The starting design is a 70-residue minibinder that lays three helices against the β-strands of its target, a mannose-6-phosphate isomerase type II C-terminal domain-containing protein from unclassified Candidatus Omnitrophota.

Target sequence: MAEQGERLLNICHRPWGHYEILRKGTGFEVKLLELDPSLRFSLQKHFRRSEKWIVVSGEGIVELGQQKISIKKGSFIDVPIGEIHRVYNTGKVPLVIIEVQIGDYLEEDDIVRFEDDFGRVTPSSPA

Starting binder sequence: QRLMTAIEVIIEAIILLAEVTAENGDQEFADLLYKFAALFEDEEDDEEYPYTKEEFRAEYRKEIEEYLNQ

Computed backbone of the complex, before any changes:
């Protein structure tokens, strides 16, 4: 199905839902994340990038360091480099988030996972 | 006709999303997206992106519009 502009989006499927890469370049990546109801991301951190999020729709809880923050449409979250975080969709509809990553190294092997409902945690795992 | 920087691309992508959101009748969320875009204005940026602002906006607006109106 060939549509205008379709080649600029890359959809990546994950056990918790999917994400689309809206734009990327050296030093940044903009993603649209869709987290299915009642699922959550791995509890993780990364050393070479920061992230900023805005919630487009849905509701949930973000673990950010020692804090748990309720989020809804319009909530902003700032994830500094090295900060432990996780998003949990506590609602009954998809939780949709725009995520902007900025850093000098944006590859998945910069991710360290502490907990993962889908079995992706290992002590020395690559991303 | 200069090329954009990486931070300008981030800001403009969010602005395009805000514009389409407002056109679809959700001005309140569009205003939040503009505030979100403003958070990136203080980031340092020396990376060059291979599009002018005009080229980026023309290409990417259709994709965002289609996504939001599915």
């Amino acid at each position: 199905m060939a549509e205008q502009g379709e080649r600029l989006l890359n959809i990546c499927h994950r056990p918790w839902g999917h994400y689309e890469i809206l734009r990327k370049g050296t030093g940044f990546e903009v993603k649209l994340l869709e987290l299915d109801p009642s699922l959550r991301f791995s509890l993780q951190k990364h050393f070479r990038r920061s992230e900023k999020w805005i919630v487009v729709s849905g509701e949930g809880i973000v673990e950010l360091g020692q804090q748990k923050i309720s989020i809804k449409k319009g909530s902003f979250i700032d994830v500094p480099i090295g900060e432990i975080h996780r998003v949990y969709n506590t609602g009954k509809v998809p939780l949709v988030i725009i995520e902007v990553q900025i850093g000098d190294y944006l590859e998945e092997d910069d991710i360290v996972r502490f907990e993962d409902d889908f079995g992706r945690v290992t002590p020395s795992s690559p991303a | 006709q200069r090329l954009m920087t990486a931070i300008e691309v981030i800001i403009e992508a969010i602005i395009l999303l805000a514009e389409v959101t407002a056109e679809n009748g959700d001005q309140e969320f569009a205003d939040l997206l503009y505030k979100f875009a403003a958070l990136f204005e203080d980031e340092e940026d020396d990376e060059e992106y291979p599009y002018t602002k005009e080229e980026f906006r023309a290409e990417y607006r259709k994709e965002i519009e289609e996504y939001l109106n599915q």

All structures and effects on binding described here come from computation, not measurement.

Binder helix 1 covers target Phe28, Ile98, Val100 and Ile102. Helix 2 sets three phenylalanines on a largely hydrophobic surface that includes target Ile54, Phe76 and Val100, while helix 3 runs past target Leu22 and Arg23.

## Design 1: F29M

F29M, in binder helix 2, is predicted to be advantageous and is carried forward. Methionine keeps the ring's contacts with target Ile54, Val56 and Lys73 but gives up Val55. As no contact is added, the benefit may reflect an easier fit for a flexible hydrophobic chain.

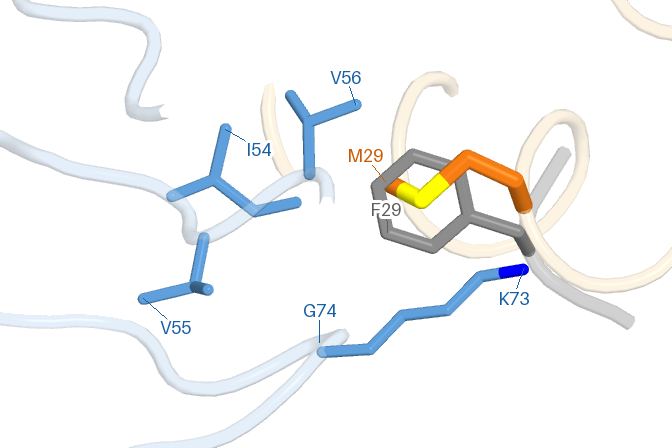
Binder change F29M (old side chain gray, new orange) with target Ile54, Val55, Val56 and Lys73 (blue). In every panel, a dashed line is a polar contact in that particular model; the description keeps to bonds found in a majority of the models.

## Design 2: E63R

With E63R in helix 3, the design underperforms the best design so far in silico and is dropped. Binder Glu63 touches target Leu8 and forms a salt bridge with target Arg23. The variant cannot be placed reliably, but charge reversal beside Arg23 may be costly in this sequence context.

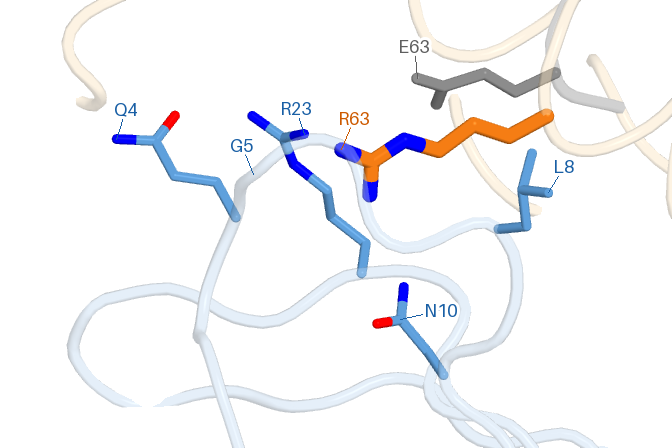
E63R with target Leu8, Asn10 and Arg23.

## Design 3: D26N, M29L, E44D

The loop changes D26N and E44D, with M29L in helix 2, are predicted to be strongly damaging and are discarded. Binder Asp26 pairs with target Lys73, a salt bridge that asparagine cannot make, and branched leucine may fit less well than Met29. Binder Glu44 has no steady partner. The new binding mode is uncertain, and no single change can be blamed.

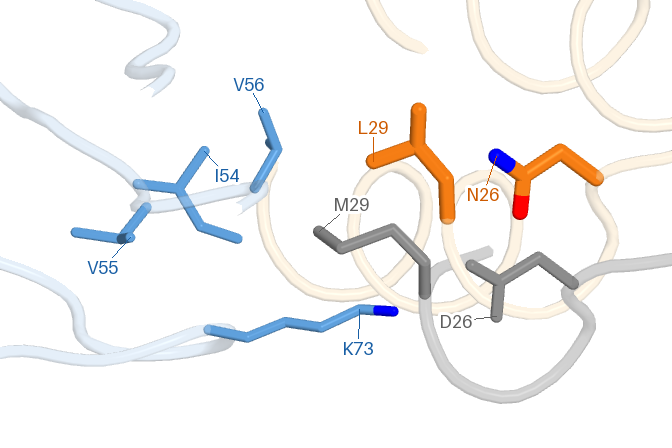
M29L and D26N with target Ile54, Val56 and Lys73.

## Design 4: M29E, Y60M

The modelled interface deteriorates with M29E and Y60M, so neither is kept. The first puts a charge where the binder meets hydrophobic target Ile54 and Val56, and the second removes a helix 3 ring lying against target Leu22 and Arg23. Either could contribute, though no dependable structure emerges.

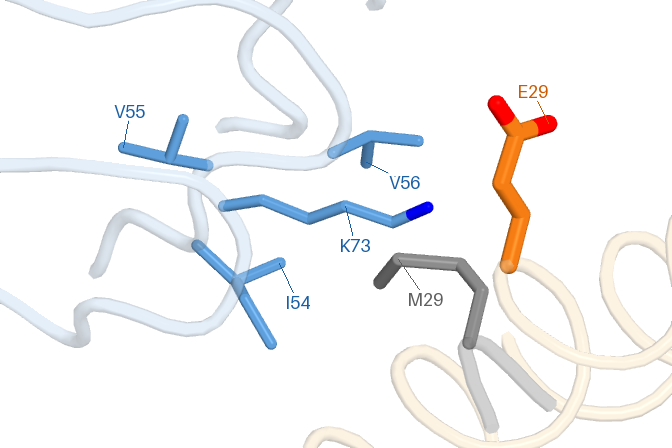
M29E with target Ile54, Val56 and Lys73.

## Design 5: Y49W

Y49W, in the loop before helix 3, is predicted to destabilize the complex and is set aside. Binder Tyr49 rests on target Phe28. The larger indole may be hard to accommodate there, but its position is too uncertain to tell.

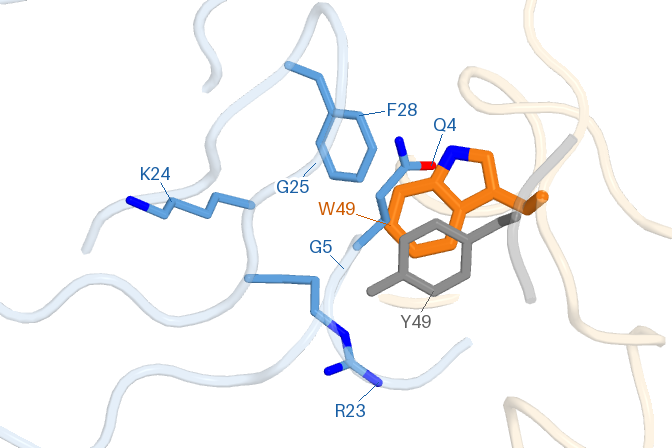
Y49W with target Arg23, Gly25 and Phe28.

## Design 6: M29L, Y60R, E65K

Combining M29L, Y60R and E65K gives a design that underperforms badly in silico, leaving design 1 as the best design so far. Binder Glu65 has no lasting target contact, whereas Met29 and Tyr60 both lie in the interface. Altered packing on target Ile54 or added positive charge near target Arg23 might be responsible, but the modelled arrangement is unreliable.

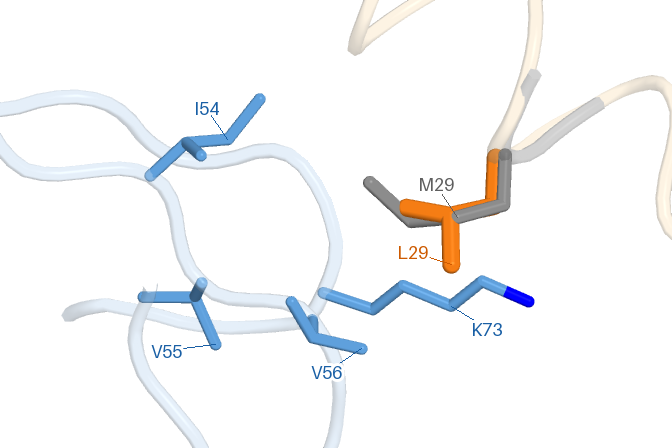
M29L with target Ile54, Val56 and Lys73.

## Design 7: A6K, Y60Q, E63R

Together, A6K, Y60Q and E63R are predicted to stabilize the complex, and all three are retained. In helix 1, binder Lys6 keeps alanine's contact with target Phe28 and also reaches Gly27. Where tyrosine provided packing, binder Gln60 hydrogen-bonds to target Arg23 and the Leu22 backbone. Binder Arg63 bonds to that backbone too, and binder Leu17 gains contact with Leu22.

E63R was unfavorable alone and here places like charge near target Arg23. The smaller neighbor at binder position 60 may let it find a compensating hydrogen bond, although the individual contributions are not separated.

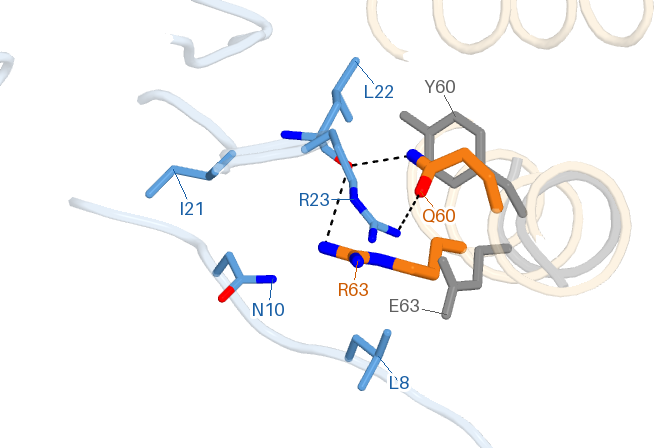
E63R and Y60Q with target Leu8, Leu22 and Arg23.

## Design 8: A13V

The modelled interface improves greatly with A13V in helix 1, which is carried forward. Binder Ala13 makes no steady contact, whereas valine reaches target Leu22, Arg23 and Val30. Its two extra methyl groups probably fill a gap, burying nonpolar surface with a side chain that has little flexibility to lose.

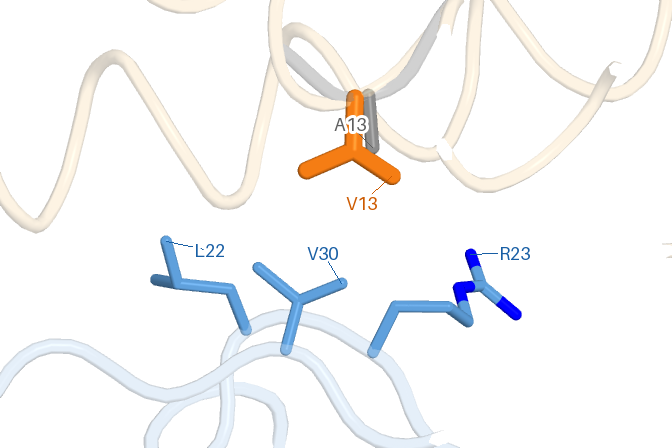
A13V with target Leu22, Arg23 and Val30.

## Design 9: E47L, Y49Q

Carrying the loop changes E47L and Y49Q, this design outperforms the best design so far in silico and replaces it. Binder Leu47 settles against target Thr26, which glutamate only grazed. Binder Gln49 loses tyrosine's contact with target Gly25 but preserves the packing on Thr26 and Phe28 and the hydrogen bond to the Thr26 backbone.

Elsewhere, binder Tyr51 gains packing and a hydrogen bond with target Arg23, and binder Glu28 forms a salt bridge with target Lys73. Some of the benefit may therefore be indirect.

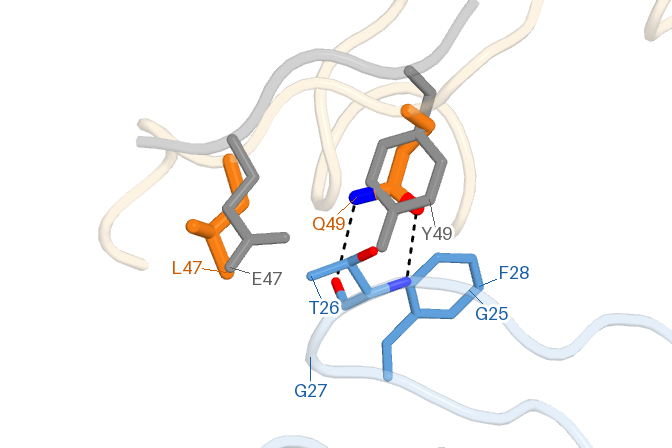
Y49Q and E47L with target Gly25, Thr26 and Phe28.

## Design 10: Q70R

Q70R, at the binder's C-terminus, is predicted to be tolerated without benefit and is not adopted. Glutamine only brushes target Leu9, while arginine hydrogen-bonds to target His18 and pairs with Glu34. The cost of ordering and desolvating a terminal side chain may offset these bonds.

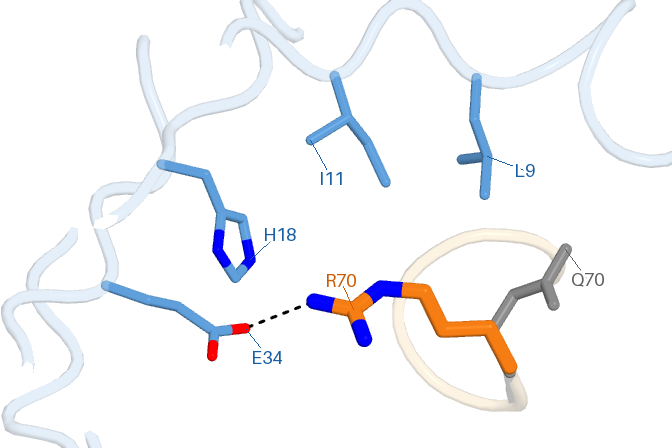
Q70R with target Leu9, His18 and Glu34.

## Design 11: L39F, E59Q, Q60E

L39F, E59Q and Q60E are jointly predicted to be damaging, and none is kept. Binder position 39 touches target Phe76 with either side chain. The salt bridge to target Arg23 moves from binder position 59 to 60, and the hydrogen bonds made by Gln60 disappear. Binder Tyr67 also loses its bond to target Glu34, although binder Glu43 gains a salt bridge with target Lys52. One possible cause is that glutamate, unlike glutamine, cannot donate a side-chain hydrogen bond to the target backbone.

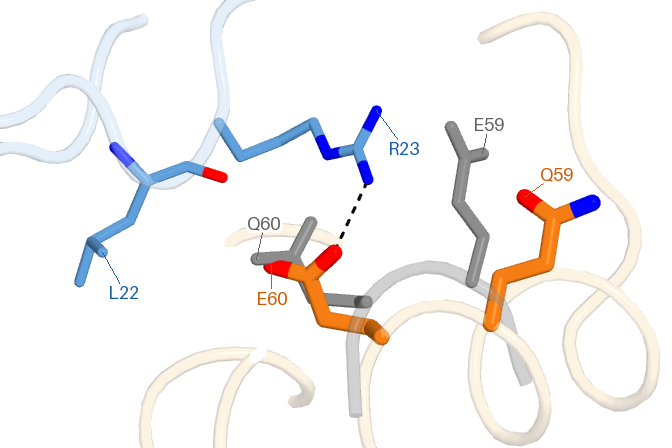
Q60E and E59Q with target Leu22 and Arg23.

## Design 12: K6M

K6M in helix 1 performs about as well in silico as the best design so far, so lysine stays. Methionine keeps the contacts with target Gly27 and Phe28 and adds Ile102. The similar outcome suggests that this site uses the nonpolar part of lysine more than its charge.

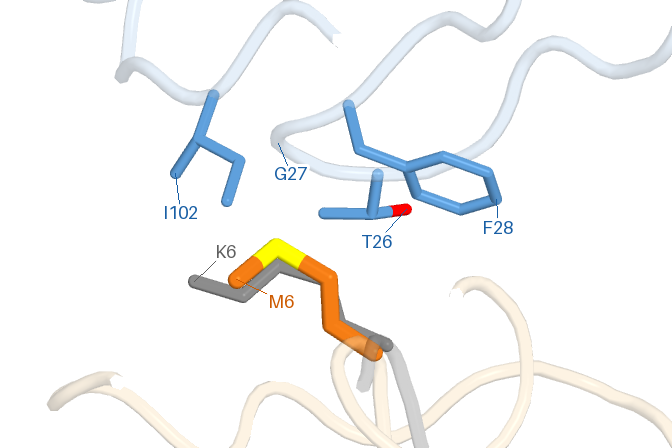
K6M with target Gly27, Phe28 and Ile102.

## Design 13: K35V, Y67D

K35V in helix 2 and Y67D in helix 3 are predicted to destabilize the complex as a pair and are rejected. Binder Val35 still touches target Phe76. Binder Asp67, however, loses tyrosine's packing on target Glu20 and Leu32 and its hydrogen bond to Glu34, and brings negative charge close to Glu20. This seems the likelier cause, but the salt bridge from binder Glu28 to target Lys73 is lost as well.

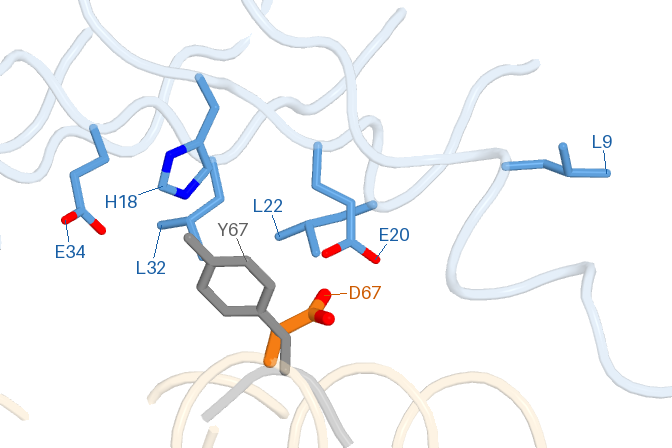
Y67D with target Glu20, Leu32 and Glu34.

## Design 14: I7S

I7S in helix 1 is predicted to be tolerated, with no clear gain, and is not carried forward. Binder Ile7 only skims target Ile102, so little is presumably lost when serine makes no steady contact. A new contact between binder Leu39 and target Lys52 brings no evident advantage.

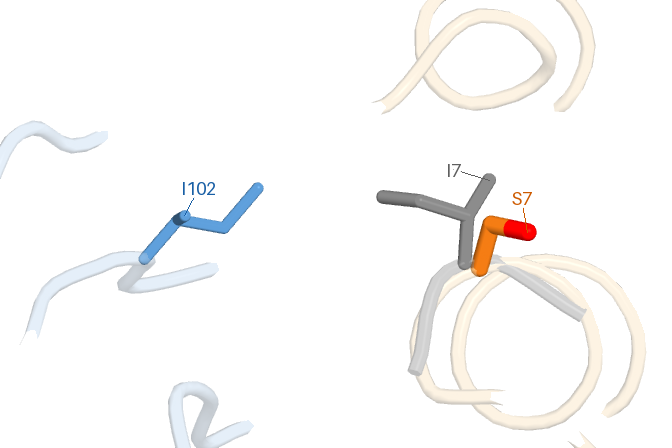
I7S with target Ile102.

## Design 15: F36A, Q49D, Q60R

With F36A, Q49D and Q60R, the design underperforms severely in silico and is discarded. Binder Phe36, in helix 2, spans target Lys52, Trp53, Ile54, Phe76 and Val100, so alanine would probably leave a cavity. The other changes may disturb hydrogen bonds to the target backbone at Thr26 and Leu22. No trustworthy placement is obtained, and the three effects cannot be separated.

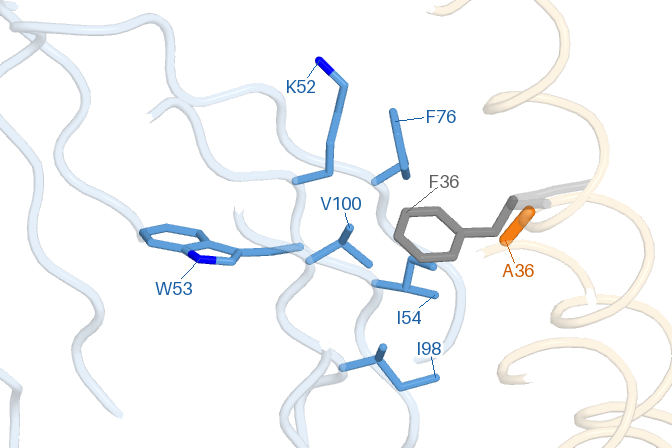
F36A with target Lys52, Trp53, Ile54, Phe76 and Val100.

## Design 16: F40E

The modelled interface deteriorates sharply with F40E in helix 2, so phenylalanine remains. The ring lies against target Lys52, Val100 and Ile102, whereas glutamate finds no stable partner, not even the lysine. Binder Met29 also loses target Ile54, and binder Phe36 loses target Lys52 and Trp53, suggesting that a charge on this hydrophobic patch unsettles much of the helix.

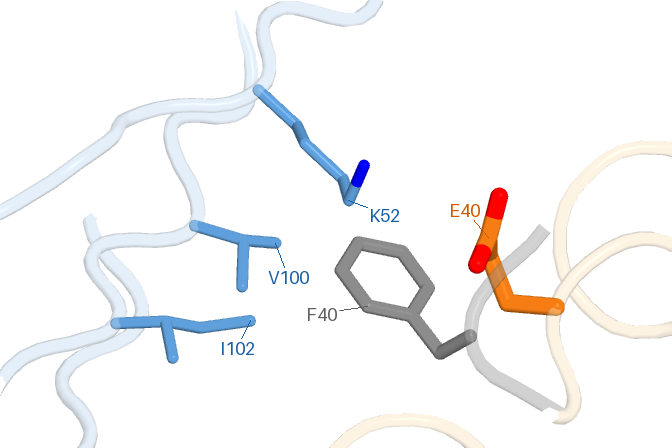
F40E with target Lys52, Val100 and Ile102.

## The final design and what the target favors

The best design overall is design 9, which carries A6K, A13V, F29M, E47L, Y49Q, Y60Q and E63R. It far outperforms the starting design in silico, and its interface is predicted with confidence.

Final binder sequence: QRLMTKIEVIIEVIILLAEVTAENGDQEMADLLYKFAALFEDEEDDLEQPYTKEEFRAEQRKRIEEYLNQ

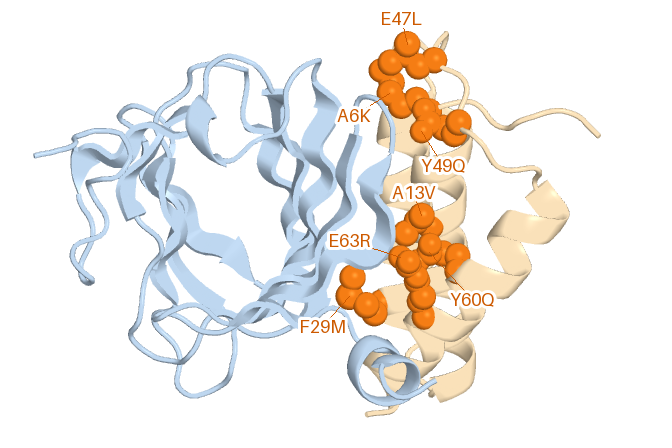
The final complex, with the target pale blue, the binder pale orange and side chains that differ from the start as orange spheres.

The predictions favor a hydrophobic center, with aromatic binder Phe36 and Phe40 over the surface around target Val100, flexible Met29 on target Ile54 and Val56, and aliphatic Ile10 and Leu17 along helix 1. The clearest gain from one change comes from valine at binder position 13, facing target Val30.

Around this center, they favor polar groups matched to their partners. Binder Gln49 and Gln60 bond to the target backbone, and binder Tyr51, Glu59 and Gln60 surround target Arg23. Acidic binder residues 26 and 28 meet target Lys73, while binder Tyr67 combines packing with a bond to target Glu34. Support for these comes from modelled contacts and grouped changes, and binder Arg63 is favored only in combination.

Extra contacts at binder positions 6 and 70 bring no further predicted gain. The predictions argue against glutamate at binder position 40 and tryptophan at 49 and, less directly, against a small residue at 36, leucine at 29, arginine at 60, or an acid at 29, 60 or 67.